Mutational analysis of an antibody Fv against a ribbon-helix-helix antitoxin

The target was a ribbon-helix-helix domain protein from Oscillospiraceae, the antitoxin component of a toxin-antitoxin system.

Target sequence: MNNPVTTREWIGRRRLRASVDRTLGVKVPKAVFDEAEAYARRKMAFQNEVLGLDRGDEYLKLLIPDVIREMALAARYDGRRATA

Starting Fv, numbered sequentially along each chain: VH: DVQLQESGPSLVKPSQTLSLTCSVTGDSVTSDSWSWIRKFPGNRLEYMGYVYSSGRTYYNPSLKSRISITRDTSKNQYYLDLNSVTTEDTATYYCANGKNFYWGQGTLVTVSA VL: DIVLTQSPATLSVTPGNSVSLSCRASQSVFRMLHWYQQKSHESPRLLIKYASERESGIPSRFRGRGRGTRFRLSINSVETEDFGMYFCQQTHDSPFTFGGGTKLEIK

A model of the two together, with the target as the first chain:
């Protein structure tokens, strides 16, 4: 049974995830995408409130890949320290 | 187009309260976030604080409880009050909006005995 | 507080040549970095917002790039009206902070 708002949100999130995969050139694991999306949405909400903006999914298409890149850099740094 | 204009005294004595007004035209003071920024001698810029469209405020911790930002919707203005000033508060003070990053002309405030 | 370090502090250039100004953040600000120009006795003018978005009315010779912690403002073929101070600003976290500036001056 489709809820129109829920169905629209689900489709929008799938398109967002596909856009992120395309931008990064890899299929991002769901757990990684979900974590990055949650962070990005909190950051976007903060920016919208503080700067008087009305950003949405087009902005998230730019921000989420950047968050994922930062997560990957942090993981490599932690791994390097562990092996050193 | 949004325009911002600072006004207030150019000279304030130590220990007094520095009070500035920003007059806004081209947008409602309740439709954006509105900030105060100052530039010290030597070109260092400091973001002092802002008021959200909701009326909530954020203040830079470096100013502790000395700062207050308020607004008057009927006059379409917002205000800076900085308490207990010292000569180190001498700076050019700017108001700015959040949507467009527009700044007012700036007003130099000197704190001197 | 997020520290923005601009380099060089002063950049001397002959008009017609190209330059690149640097802004480095103490932690990632993602794309929440903006560039301003300020000439003597004027308020700051926004040039580039969100790392790379040129503000309306800004000549195409101004280009911003970068993300995360390393950002650059390029000015292709510097003109005499370009001399002045350049500041970067981050709006990733409060308090928002500014770099110390780069003075662009005639060689």
């Amino acid at each position: 049974m489709n809820n129109p708002v829920t169905t629209r949100e689900w489709i929008g999130r799938r398109r967002l995830r596909a856009s992120v995969d395309r931008t990064l050139g890899v299929k991002v694991p769901k757990a990684v995408f979900d974590e990055a999306e949650a962070y990005a949405r909190r950051k976007m909400a903060f920016q919208n409130e503080v700067l008087g903006l009305d950003r949405g999914d087009e902005y998230l298409k730019l921000l989420i890949p950047d968050v994922i890149r930062e997560m990957a850099l942090a993981a490599r740094y932690d791994g390097r320290r562990a092996t050193a | 187009d949004v325009q911002l204009q600072e006004s207030g005294p150019s000279l304030v004595k130590p220990s007094q309260t520095l009070s500035l007004t920003c007059s806004v035209t081209g947008d409602s003071v309740t439709s954006d976030s509105w900030s105060w920024i100052r530039k010290f001698p030597g070109n260092r810029l400091e973001y002092m604080g802002y008021v959200y469209s909701s009326g909530r405020t954020y203040y830079n911790p470096s100013l502790k409880s000395r700062i207050s930002i308020t607004r008057d919707t009927s006059k379409n203005q917002y205000y800076l009050d900085l308490n207990s000033v010292t000569t180190e508060d001498t700076a050019t003070y700017y108001c700015a909006n959040g949507k467009n990053f527009y700044w007012g002309q700036g007003t130099l405030v000197t704190v001197s005995a | 507080d997020i520290v923005l370090t601009q380099s060089p502090a002063t950049l001397s250039v002959t008009p017609g040549n190209s330059v690149s100004l640097s802004c480095r953040a103490s932690q990632s600000v993602f794309r929440m970095l903006h560039w301003y120009q300020q000439k003597s006795h004027e308020s700051p003018r926004l040039l580039i917002k969100y790392a790379s978005e040129r503000e309306s009315g800004i000549p195409s010779r101004f280009r911003g790039r970068g993300r995360g912690t390393r950002f650059r403002l390029s000015i292709n073929s510097v003109e005499t009206e370009d001399f002045g101070m350049y500041f970067c600003q981050q709006t990733h976290d409060s308090p928002f902070t500014f770099g110390g500036g780069t003075k662009l001056e005639i060689k």

All structures and outcomes below were computed, and none was tested experimentally.

In step 1, VL T91I in CDR-L3 probably left recognition of the target intact, according to the model. Like threonine, isoleucine packed against target L51 and formed a backbone hydrogen bond to target Q47, suggesting that the hydroxyl was dispensable. The starting design remained the parent sequence.

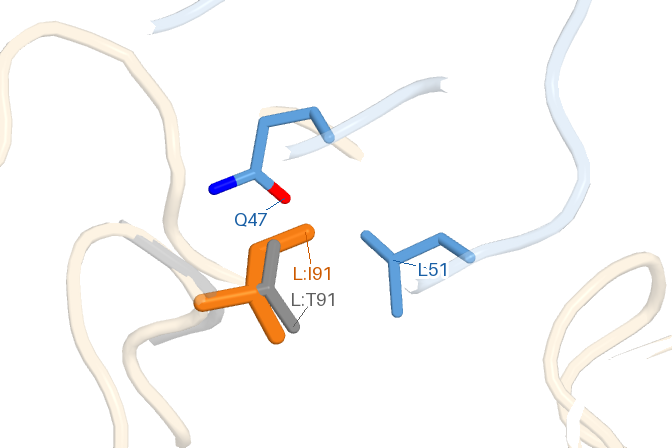
VL T91I is shown with target Q47 and L51, with the old side chain in gray, the new one in orange and target residues in blue. Only one of the repeated predictions is pictured each time, with dashes for its possible hydrogen bonds; only those that persist from model to model count as bonds in the text.

Step 2 introduced VH F101H in CDR-H3, and its predicted effect on binding was neutral. Phenylalanine had only grazed target L51, and histidine made no persistent contact. Small shifts elsewhere, including a new salt bridge between VL E53 and target R55, brought no net benefit. The mutation was not kept.

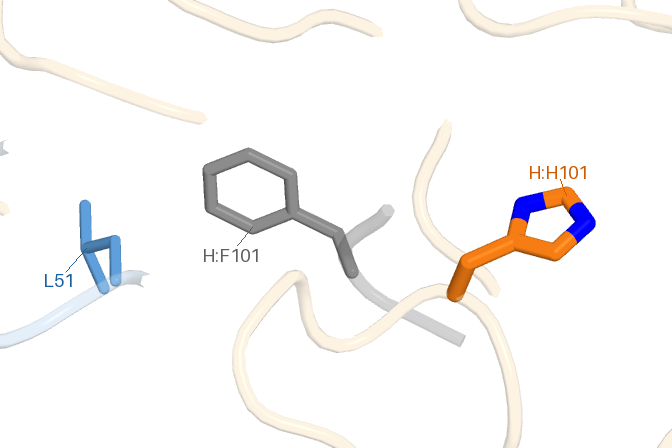
VH F101H is shown with target L51.

Step 3 combined VH G98I with VL Y50L, S94F and F96W, and the set was predicted to destabilize binding. In the parent sequence, VL Y50 hydrogen-bonded to target R55, and VL F96 lay against the hydrophobic target residues F46, V50 and L51. VH G98 and VL S94 sat at the edge of that patch. Three larger side chains may have crowded it, but the variant could not be placed reliably, and no single mutation could be blamed. The set was discarded.

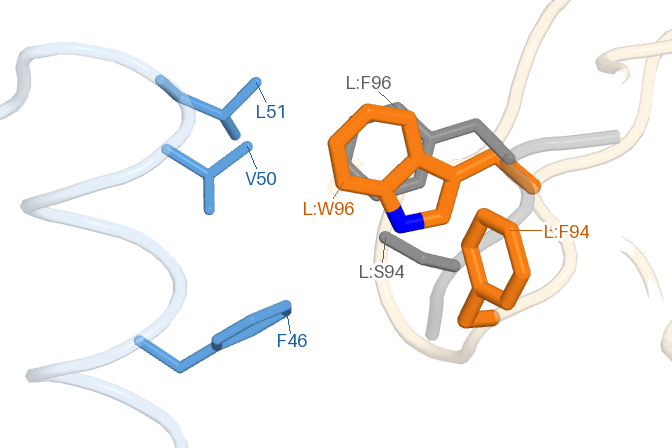
VL F96W and S94F are shown with target F46, V50 and L51.

In step 4, for the variant carrying VH Y50F, Y52N and G98N with VL F96W, the computed strength of binding fell. Both CDR-H2 tyrosines had packed against target V50, and VH Y52 also against target E49. The variant had no dependable binding geometry. VL F96W was shared with the previous step, but the accompanying mutations obscured its role. The parent sequence was unchanged.

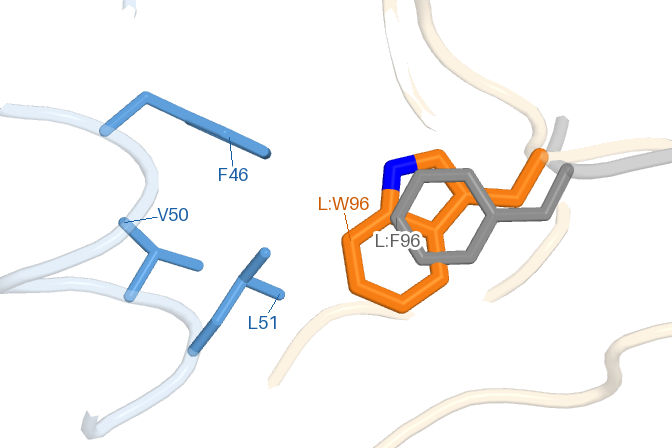
VL F96W is shown with target F46, V50 and L51.

In step 5, VL H92W in CDR-L3 probably enhanced recognition of the target by a large margin, according to the model. Histidine had packed against target K43 and formed a backbone hydrogen bond to it. Tryptophan kept both interactions and also reached target Y39 and L63. Its broad indole ring apparently covered enough nonpolar helical surface to outweigh the loss of the VL F30 contact with target Y39 and the VL R31 salt bridge with target D66. This variant became the parent sequence.

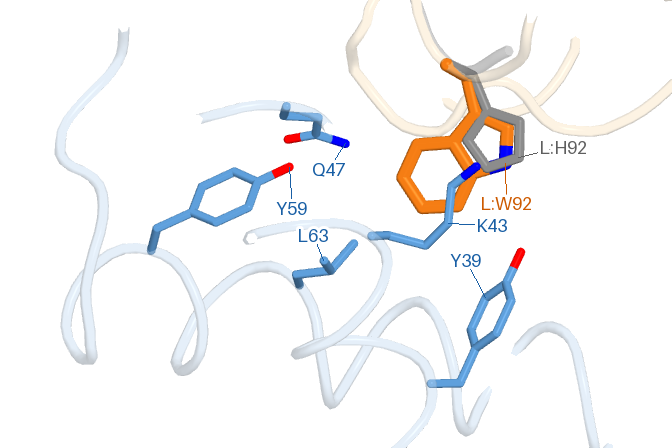
VL H92W is shown with target Y39, K43, Q47, Y59 and L63.

Step 6 introduced VH Y50N, Y52W, R56E and F101Y, whose joint predicted effect on binding was strongly negative. The original residues had packed around target E49, V50 and L51, with VH R56 forming a salt bridge to E49. Charge reversal near that glutamate and altered aromatic packing were plausible causes, but no reliable complex emerged to distinguish them. None was kept.

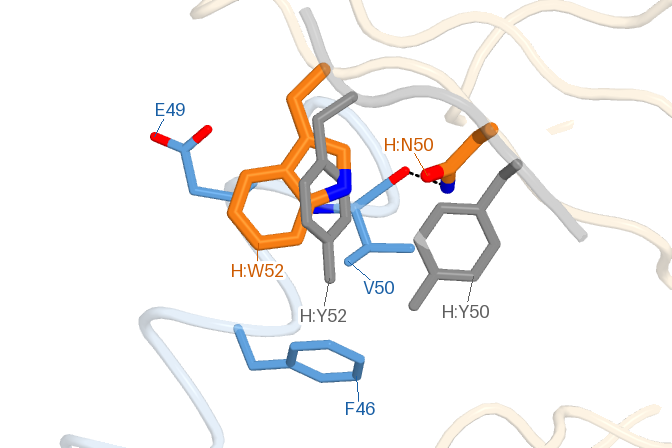
VH Y52W and Y50N are shown with target F46, E49 and V50.

Step 7 tested VL F96Y alone, which was predicted to be strongly destabilizing for binding. Phenylalanine had rested on target F46 and V50, whereas the tyrosine variant could not be positioned with confidence. Since only a hydroxyl was added, this hydrophobic site probably lacked either room or a polar partner for it. Phenylalanine was retained.

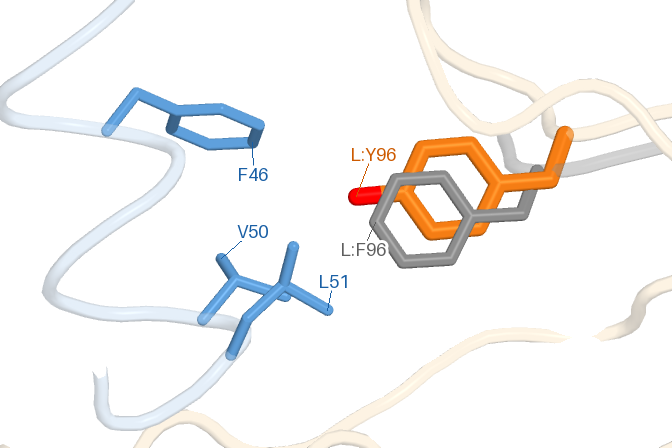
VL F96Y is shown with target F46, V50 and L51.

In step 8, for the VH G98N variant, the computed strength of binding grew. This CDR-H3 glycine had made only marginal contact with target V50 and L51. Asparagine hydrogen-bonded to the V50 backbone and packed against L51, while VH S33 and F101 lost their packing on V50 and L51, respectively. The short amide seemed well suited to the end of a target helix, where backbone groups are often free to pair. Its presence in step 4 showed how a combination could mask a useful mutation. It joined VL H92W in the parent sequence.

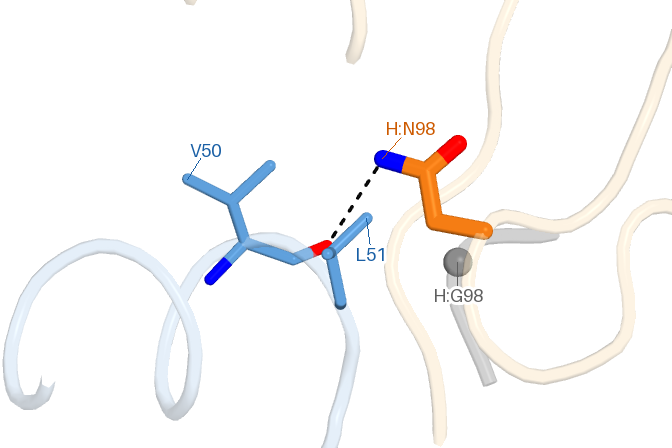
VH G98N is shown with target V50 and L51.

In step 9, VH Y50F, Y52E, N98T and F101K together probably impaired recognition severely, according to the model. VH F50 still packed against target V50 and reached target F46, but VH E52 replaced tyrosine packing with a negative charge beside target E49. VH T98 touched target V50 without asparagine's hydrogen bond or its contact with target L51, and VH K101 made no lasting contact. Repulsion and the missing hydrogen bond may both have contributed. The set was rejected.

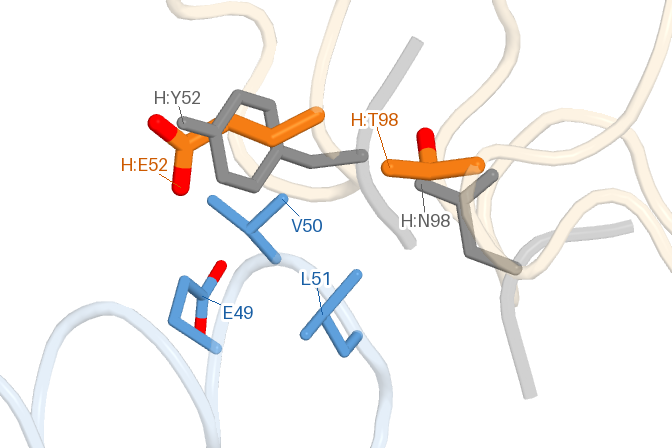
VH N98T and Y52E are shown with target E49, V50 and L51.

Step 10 introduced VL W92Y, and its predicted effect on binding was negative. Tyrosine packed only against target K43, losing the backbone hydrogen bond and the contacts with target Y39 and L63. VL F30 also shifted from target V67 and E70 toward Y59 and L62. A single aromatic ring appeared unable to span the surface covered by the indole, and tryptophan was kept.

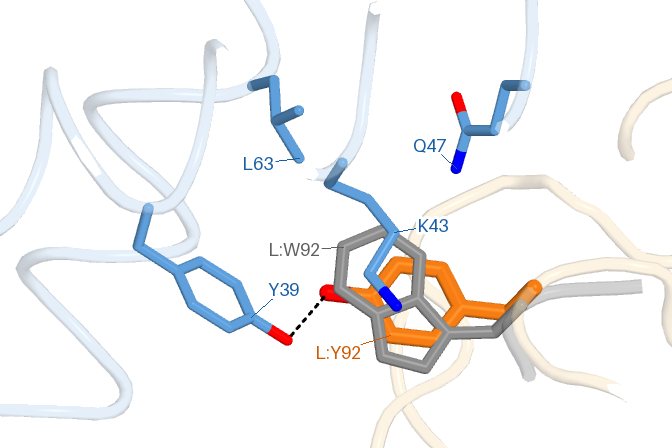
VL W92Y is shown with target Y39, K43, Q47 and L63.

Step 11 combined VH Y52E with VL S28N, Y50G and F96L, a set predicted to destabilize binding markedly. VL N28 gained a hydrogen bond to target E70, but VH E52 lost the tyrosine's packing on target E49 and V50, and VL G50 gave up faint contacts around target L53. VL L96 reached target F46 but not V50 or L51, and VH N98 also lost L51. Reduced coverage of the hydrophobic patch was a likely cause, although no mutation was isolated. The parent sequence stood.

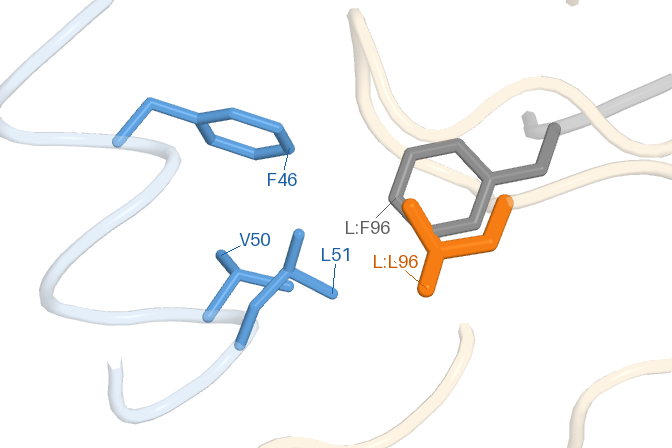
VL F96L is shown with target F46, V50 and L51.

In step 12, for the VL F96V variant, the computed strength of binding declined. Valine, like leucine, retained only the contact with target F46. VH S33 lost its hydrogen bond to the target V50 backbone, and a new one from VH Y50 to target E49 did not compensate. With the earlier variants, this suggested that the site needed the reach of a phenyl ring without extra bulk or polarity. The mutation was dropped.

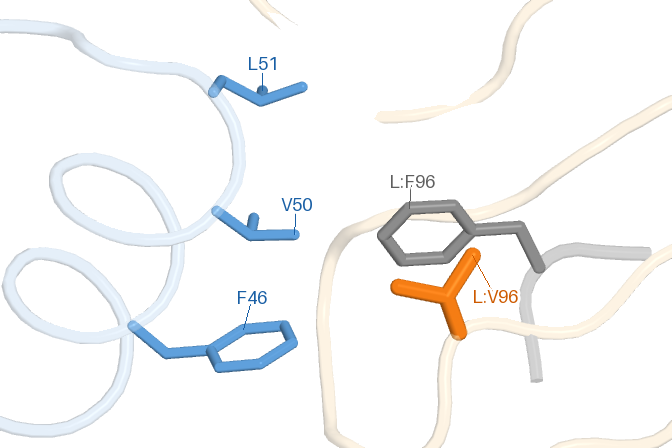
VL F96V is shown with target F46, V50 and L51.

In step 13, VH R56P in CDR-H2 probably left recognition intact, according to the model. Proline removed the salt bridge to target E49 and made no stable contact of its own. The ion pair therefore seemed to contribute little, as is common for those exposed to solvent. Arginine stayed in the parent sequence.

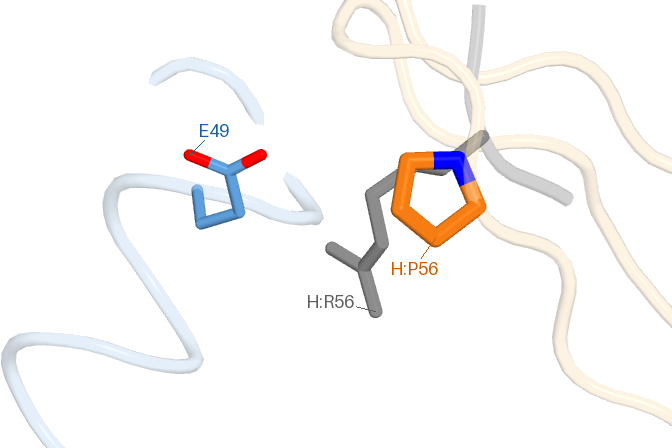
VH R56P is shown with target E49.

Step 14 introduced VH Y52I, S54R and R56K with VL E53T, and their combined predicted effect on binding was positive. VH I52 preserved packing on target E49 and V50, so a ring was not required there. Where serine had made no regular contact, VH R54 both packed against target E49 and formed a salt bridge with it, replacing the one from position 56. VH K56 and VL T53 did not engage the target, while VL Y50 settled against target L53. The relocated arginine offered a plausible explanation, but it was not tested alone. All four mutations entered the parent sequence.

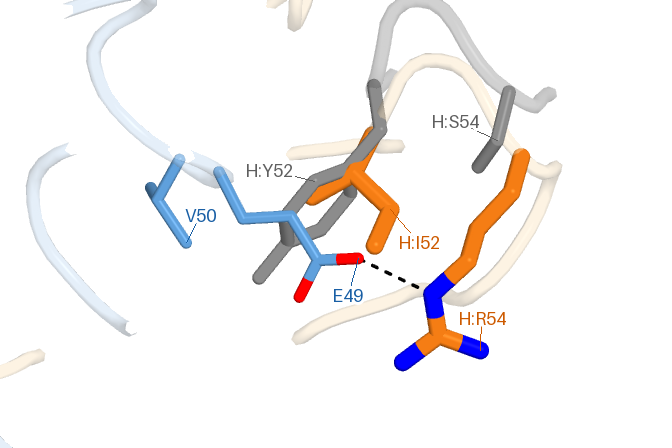
VH Y52I and S54R are shown with target E49 and V50.

Step 15 tested VL T91V, which was predicted to be neutral for binding. Valine packed against target L51 as threonine had. Together with the isoleucine variant, this suggested that a beta-branched side chain sufficed, whether polar or not. Threonine was retained.

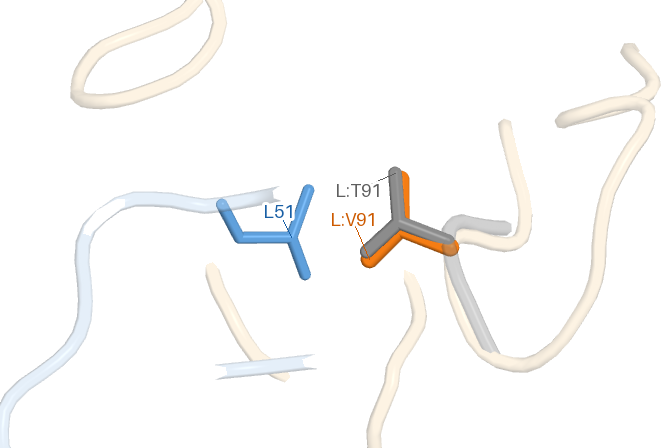
VL T91V is shown with target L51.

In step 16, for the VL W92N variant, the computed strength of binding decreased. Asparagine kept the backbone hydrogen bond to target K43 but lost packing on target Y39, K43 and L63, and VL F96 lost target F46 and V50. Tryptophan's advantage thus appeared to lie in its nonpolar surface, and the mutation was not kept.

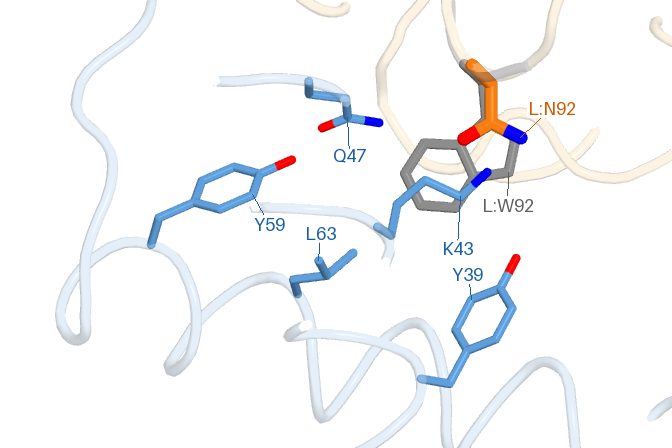
VL W92N is shown with target Y39, K43, Q47, Y59 and L63.

The best design was the step 14 variant, carrying VH Y52I, S54R, R56K and G98N with VL E53T and H92W. It was predicted to bind far better than the starting Fv, with a confidently modelled interface.

Final sequence: VH: DVQLQESGPSLVKPSQTLSLTCSVTGDSVTSDSWSWIRKFPGNRLEYMGYVISRGKTYYNPSLKSRISITRDTSKNQYYLDLNSVTTEDTATYYCANNKNFYWGQGTLVTVSA VL: DIVLTQSPATLSVTPGNSVSLSCRASQSVFRMLHWYQQKSHESPRLLIKYASTRESGIPSRFRGRGRGTRFRLSINSVETEDFGMYFCQQTWDSPFTFGGGTKLEIK

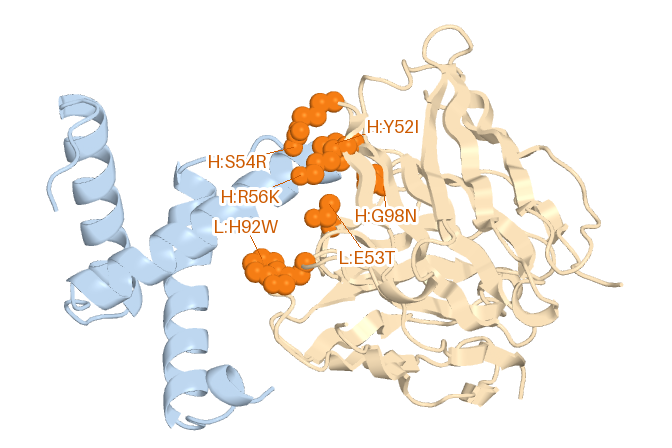
The whole final complex is shown with the target in pale blue, the Fv in pale orange and side chains that differ from the start as orange spheres.

Overall, the predictions favored close coverage of two nonpolar target surfaces. Target Y39, K43 and L63 were best matched by tryptophan at VL 92, and target F46, V50 and L51 by phenylalanine at VL 96, supported by a beta-branched residue at VL 91. Asparagine at VH 98 joined VH S33 in hydrogen bonding to the target V50 backbone. Around target E49 and V50, the preferred design placed tyrosine at VH 50, isoleucine at VH 52 and arginine at VH 54. VL F30 against target L63, D66, V67 and E70 also persisted, as did salt bridges from VL D93 to target K43 and VL R67 to target D66, although these residues were never varied. The predictions disfavored smaller side chains at VL 92 and either shrinking VL F96 or adding a hydroxyl to it. Less certainly, because they appeared only in combinations, they also disfavored tryptophan at VL 96 and acidic residues near target E49.